# Shaping a nanobody against an AraC/XylS-type domain

The starting design is a 124-residue nanobody set against an AraC/XylS-type helix-turn-helix domain-containing protein from Gammaproteobacteria. Every structure and binding effect here is computed rather than measured.

Target sequence: MSSKLSGVLSEDQVHLEPDLNLLRLAKQVGEPAQYVSQTLSQQLDTNFFDFINRARVEAAKALLTNTVDSVLDIAYATGFNWRSSFYKAFRHYTNQTPSQYRNA

Starting nanobody: QVQLVESGGGLVQAGDSLRLACAASGITESPDDMGWFRQAPGKEREYIARIIRRDGTAYYADSVKGRYTISRDNAKNTAYLQMNSLKPEDTANYYCAAFFILDKSPGGLVKKYWGQGTQVTVSS

Folding the sequences together gives this model.
């Protein structure tokens, strides 16, 4: 259950898909959406939004450190479609802007 | 050197259709994702559609859903964008993107390449 959820991040990179939702995630792990949501909350102490956006931000941190790609390009590479949603998520998990993180 | 070359843009009337193509060259394996973005004058580059190599799933921005179809030919490393029922607000420079996953861990590396763009102009 929780290992299947971790596996779709590490093996299938589902967090990089734009417009991913709970139904799509459930389909990828081969489980009912209610069971996936329950597993996220009860076993992983998280929710769908946090589970995916945390992984997206981790991928963005790696790109900020290891490439010279623009911030907007990094947002697109990590499953975000809008500058505003990327900046919001990045500040939420790192307490920094993407530019602050790259220069630290 | 990875290169993406867009083609198929042009001037059309509202209601017309166009088909864009994006050919990738200089690659050793197919991109993990391919997509189309657009940029109208004075606006930020906007996501339009992406298609995933893993299972061929396509994603669309709400502004084009139902009118645009993305597809890919992995043997030719080419993505296509079929654009139907075009509107003046679809006027933009259309860019192809290819995404390569270099490190498959959750904090892994992704390399993105852009094409140079192809202009689509829709007159009313």

Numbering runs sequentially along each chain, without an antibody scheme. The nanobody's CDR2 meets the target's Glu17–Asp19 loop and nearby Arg24. CDR3 stretches from target Ser10 and Gln13 to the helices bearing Leu63 and Tyr76, while framework residues Phe37 and Trp114 also rest against Tyr76.

Each variant is compared with the parent, the best design so far. All mutations are in the nanobody.

## 1. I101G and G108K

Is this variant predicted to bind the target worse?

Result: Yes, it is predicted to bind worse. In CDR3, Ile101 lies against target Gln13 and Leu16, and Gly108 grazes target Ala59 and Ala62. The variant has no reliable pose, so lost packing at 101 and crowding at 108 are only possible causes. The parent stays.

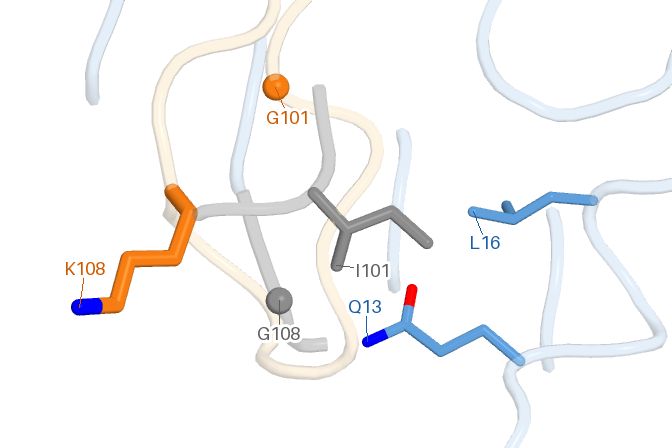
I101G and G108K near target Gln13 and Leu16, with old side chains gray, new ones orange and target residues blue. Here and below, any dashes link polar atoms that lie close in one sampled model; the description keeps to bonds found in a majority of the models.

## 2. R50K and I101T

What do these mutations mean for predicted target engagement?

Result: Probably weaker engagement, so neither is kept. CDR2's Arg50 packs against target Pro18 and hydrogen-bonds to the Tyr76 backbone. Lysine keeps the charge but has less reach, while threonine offers less nonpolar surface at 101. With no dependable pose, either could be responsible.

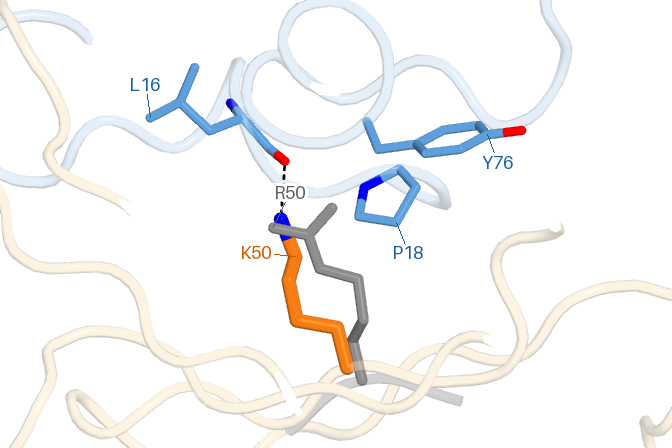
R50K with target Leu16, Pro18 and Tyr76.

## 3. K104R, S105G and K112I

How would these CDR3 mutations change engagement?

Result: They are predicted to strengthen it greatly, and this becomes the parent. Ile112 gives up lysine's salt bridge to target Asp73 but packs against Asp73, Tyr76 and Ala77. Position 104 trades a hydrogen bond with target Gln13 for one to the Glu11 backbone, and Gly105 bonds backbone to backbone with target Ser10. Nonpolar packing may suit the Tyr76 helix better than a charge pair, though no mutation is isolated.

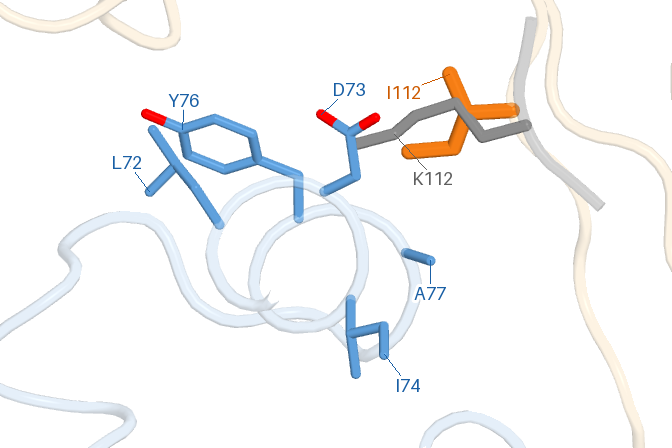
K112I with target Leu72, Asp73, Ile74, Tyr76 and Ala77.

## 4. D33Q

Is this variant worth synthesizing, judging by its predicted binding?

Result: Likely so, since predicted binding improves. CDR1's Asp33 has no lasting target contact, whereas Gln33 hydrogen-bonds to the backbone of target Leu16. The longer, neutral amide can donate a hydrogen bond, which plausibly explains the gain. Nanobody Arg50 also gains bonds to target Phe80 and Asn81, although Arg54 loses contacts with target Asp12 and Gln28. D33Q is carried forward.

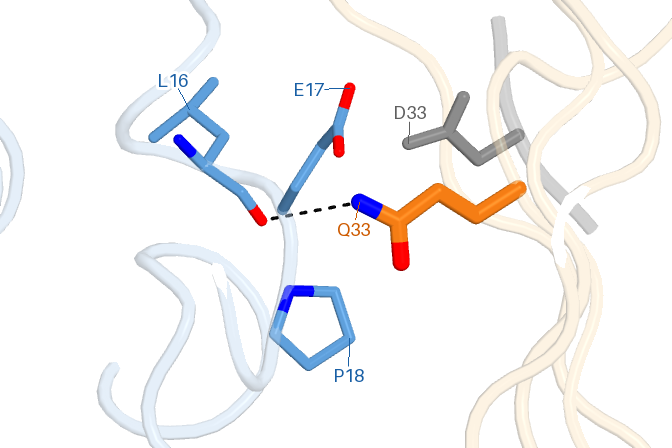
D33Q with target Leu16, Glu17 and Pro18.

## 5. I52T, Y59F and P106G

Is this variant expected to bind worse?

Result: Yes, far worse in the model, and it is dropped. In CDR2, Ile52 packs against target Glu17, and Tyr59 hydrogen-bonds to target Glu17 and Arg24. Threonine is smaller, phenylalanine lacks the hydroxyl, and glycine may loosen CDR3 where Pro106 skims the target. No trustworthy pose emerges to distinguish these effects.

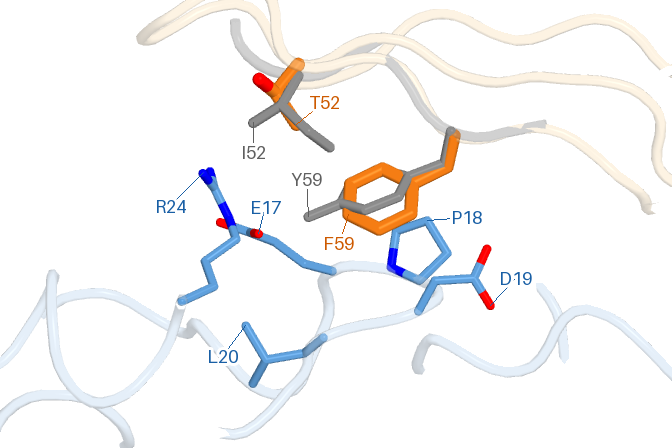
Y59F and I52T laid onto the earlier design's pose, with target Glu17, Pro18, Asp19, Leu20 and Arg24.

## 6. D55G and F99Y

What consequence do you predict for engagement?

Result: Probably much weaker engagement, so the parent stands. Glycine cannot make the salt bridge from CDR2's Asp55 to target Arg24. Tyrosine adds a polar hydroxyl where CDR3's Phe99 meets target Tyr76 and Ala77. Either could hurt, and the variant's placement is uncertain.

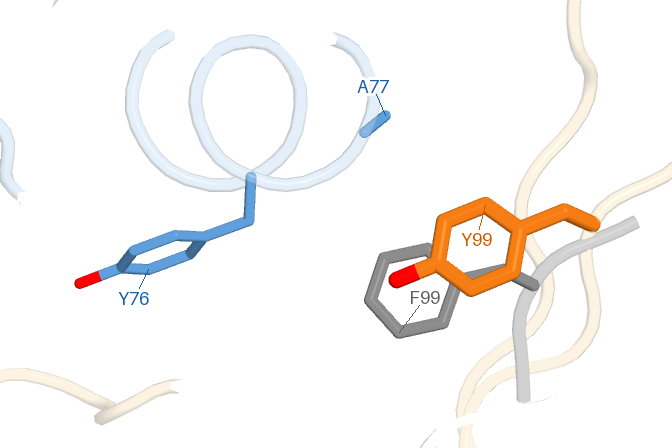
F99Y with target Tyr76 and Ala77.

## 7. I101P and G107I

How would this pair alter engagement?

Result: Predicted engagement is essentially unchanged, and the parent is retained. Pro101 only brushes target Gln13, losing isoleucine's packing there and on Leu16. Ile107, replacing a glycine with little contact, packs against target Ala59 and bonds through its backbone to His15. Gains and losses may cancel.

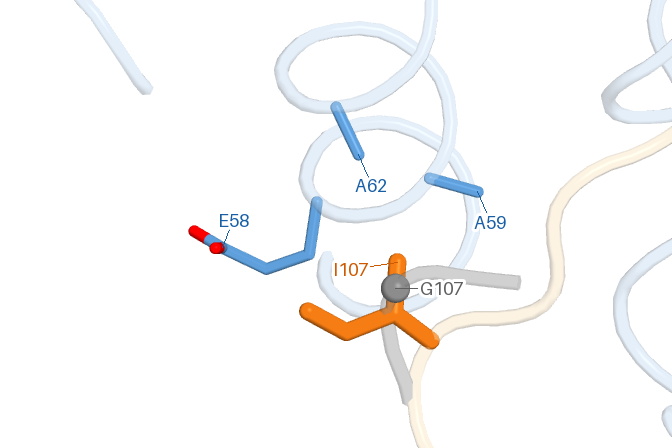
G107I with target Glu58, Ala59 and Ala62.

## 8. Y59I and I101K

Is this variant worth making if the goal is higher predicted affinity?

Result: Likely yes, as it is predicted to bind better, and it becomes the parent. Ile59 loses tyrosine's hydrogen bonds but keeps the packing on target Pro18 and Asp19, so the hydroxyl appears dispensable here. Lys101 lets go of target Leu16, still lies along Gln13 and hydrogen-bonds to the Asp12 backbone. A long chain with a positive tip may suit this acidic stretch, but the credit cannot be divided. Framework Tyr47 also gains contact with target Trp82.

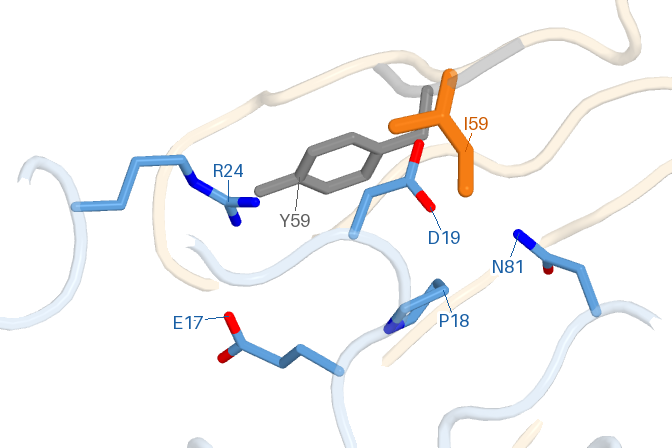
Y59I with target Glu17, Pro18, Asp19, Arg24 and Asn81.

## 9. R50L and D55E

Is this variant predicted to bind worse?

Result: Yes, the predicted loss is large, and both mutations are discarded. Leucine cannot reproduce Arg50's hydrogen bonds to target Asn81 and the Tyr76 backbone. Glutamate keeps the charge that pairs with target Arg24, but its extra length might worsen repulsion from target Glu17. Both ideas are tentative because the model finds no convincing pose.

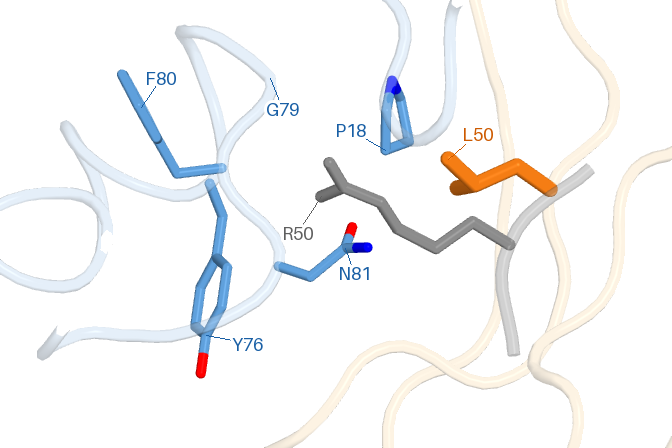
R50L with target Pro18, Tyr76, Gly79, Phe80 and Asn81.

## 10. F99A

What follows for predicted target engagement?

Result: Probably far weaker engagement, and Phe99 stays. Alanine removes the ring that covers target Tyr76 and Ala77, and the complex can no longer be modelled with confidence. As the only change, it shows that the prediction depends on this side chain, presumably for its nonpolar packing.

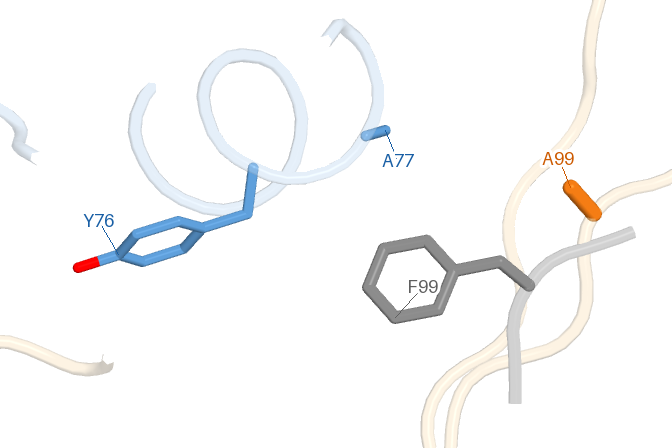
F99A with target Tyr76 and Ala77.

## 11. D55R, A58T and L109P

How would these mutations affect engagement?

Result: They sharply weaken predicted engagement and are not kept. Arg55 forms salt bridges with target Glu17 and Asp19, but now faces Arg24 with a like charge. CDR3's Pro109 loses leucine's contact with target Leu63, while CDR2 position 58 has no steady contact before or after. The nanobody shifts, and its Ile52, Thr57 and Ile59 lose packing.

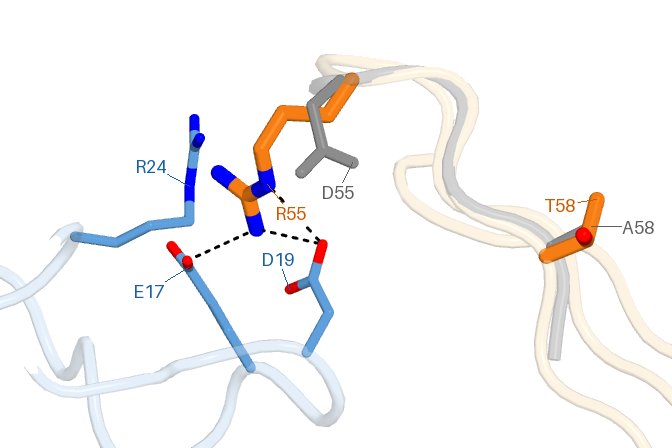
D55R and A58T with target Glu17, Asp19 and Arg24, the old binder laid onto the new pose.

## 12. D55R, G105Y and L109P

Does predicted binding make this combination worth synthesizing?

Result: No, it is predicted to bind much worse, so the parent stays. Arg55 makes the same charge exchange, Pro109 hardly reaches target Leu63, and Tyr105 loses glycine's backbone bond to target Gln13. Again the pose moves. The recurrence points to D55R, L109P or both, and suggests that new salt bridges need not repay a disturbed fit.

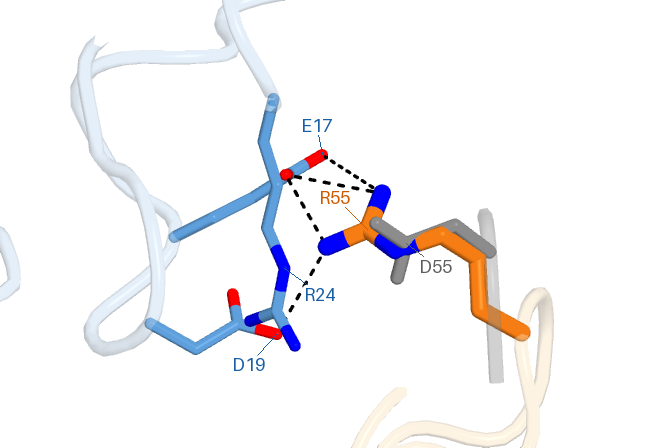
D55R with target Glu17, Asp19 and Arg24.

## 13. T57V, G105I and G107V

Is this variant expected to bind the target worse?

Result: No, about equally in the model, and the parent is unchanged. CDR2's Val57 packs against target Arg24 as the similarly shaped threonine does. Ile105 loses the backbone bond to target Gln13, but nanobody Gly108 picks one up, perhaps compensating. Val107, like the glycine, touches the target only lightly.

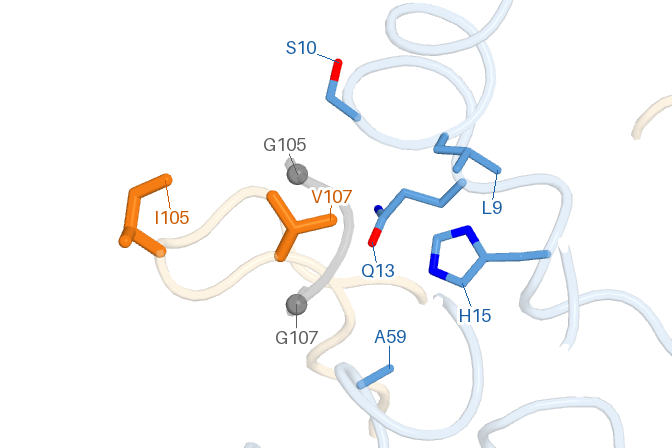
G107V and G105I with target Leu9, Ser10, Gln13, His15 and Ala59.

## 14. R104F and L109M

What do you predict for engagement?

Result: Probably no change, so neither is adopted. Arg104 only grazes target Ser10 and Gln13 in this parent, leaving little for phenylalanine to lose. Met109 preserves leucine's contact with target Leu63, suggesting that either nonpolar chain serves. Elsewhere, CDR3 gives up backbone bonds to target Gln13 but gains contacts with His15, Leu16 and Glu17.

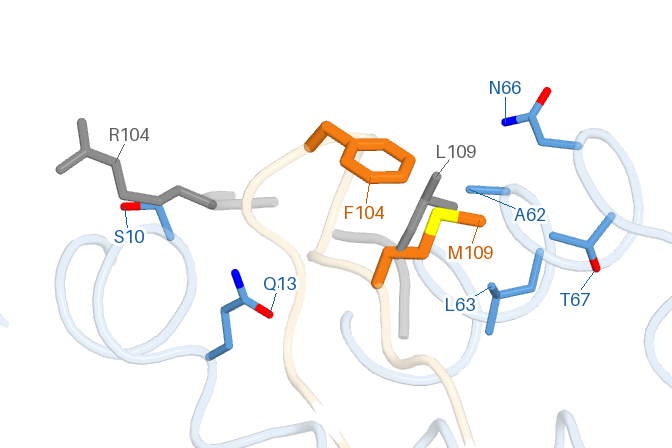
L109M and R104F with target Ser10, Gln13, Ala62, Leu63, Asn66 and Thr67.

## 15. K111R

How would this mutation change engagement?

Result: It leaves predicted engagement about level and is not carried forward. CDR3's Lys111 has no persistent contact, while arginine reaches target Asp69 to form a salt bridge. A charge pair at the interface's edge may add little because water competes for both partners.

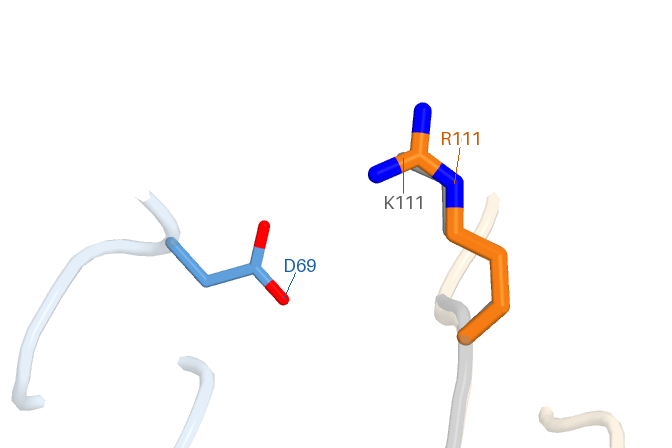
K111R with target Asp69.

## 16. I52P, T57V and P106F

Is this variant worth making, going by its computed affinity?

Result: No, predicted binding is far worse, and the parent stays. Pro52 loses isoleucine's packing on target Glu17 and Pro18, and Val57 leaves target Arg24 for a backbone bond to Asp19. Nanobody Arg54 loses its salt bridge to Glu17. Phe106 gains contacts with target Leu9, His15 and Glu58, evidently without compensating. Since variant 13 tolerates T57V, a CDR2 loop distorted by proline is a plausible, unproven cause.

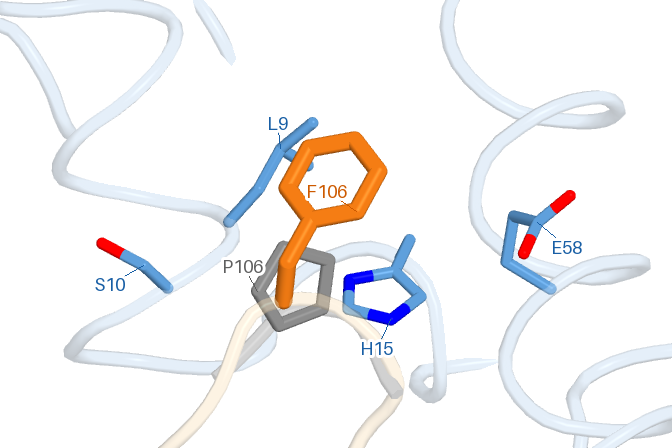
P106F with target Leu9, Ser10, His15 and Glu58.

## The best design

Variant 8 is best overall, carrying D33Q, Y59I, I101K, K104R, S105G and K112I. It has a confidently modelled interface and is predicted to bind far better than the start.

Final nanobody: QVQLVESGGGLVQAGDSLRLACAASGITESPDQMGWFRQAPGKEREYIARIIRRDGTAIYADSVKGRYTISRDNAKNTAYLQMNSLKPEDTANYYCAAFFKLDRGPGGLVKIYWGQGTQVTVSS

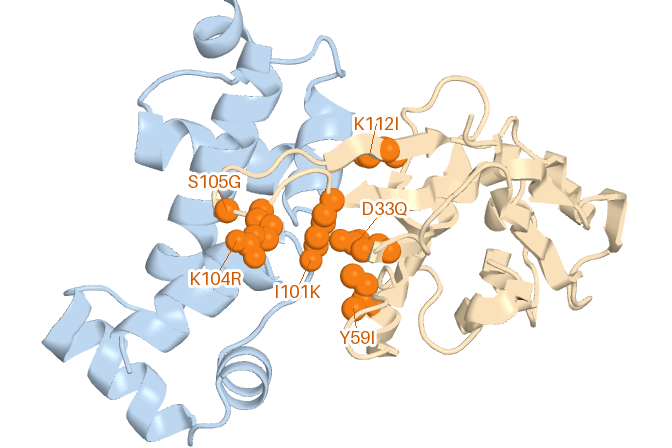
The whole final complex, with the target pale blue, the nanobody pale orange and side chains that differ from the start as orange spheres.

## What this target wants

The predictions favor nonpolar cover around target Tyr76 and Ala77, supplied by nanobody Phe37, Phe99, Val110, Ile112 and Trp114. Phe99 has the clearest individual support. Leucine or methionine at 109 suits target Leu63.

Along target Asp12–Asp19, they favor hydrogen-bond donors that reach the backbone, Gln33 and probably Lys101, beside packing from Ile52 and Ile59. Nanobody Arg50, reaching target Tyr76 and Asn81, and Asp55, paired with target Arg24, look worth preserving, although neither is tested alone.

The predictions argue against removing the ring at 99 and, less directly, against shrinking 52, reversing the charge at 55 or putting proline at 109. Positions 104, 105, 107 and 111 appear more forgiving, but an extra contact there does not guarantee better predicted binding.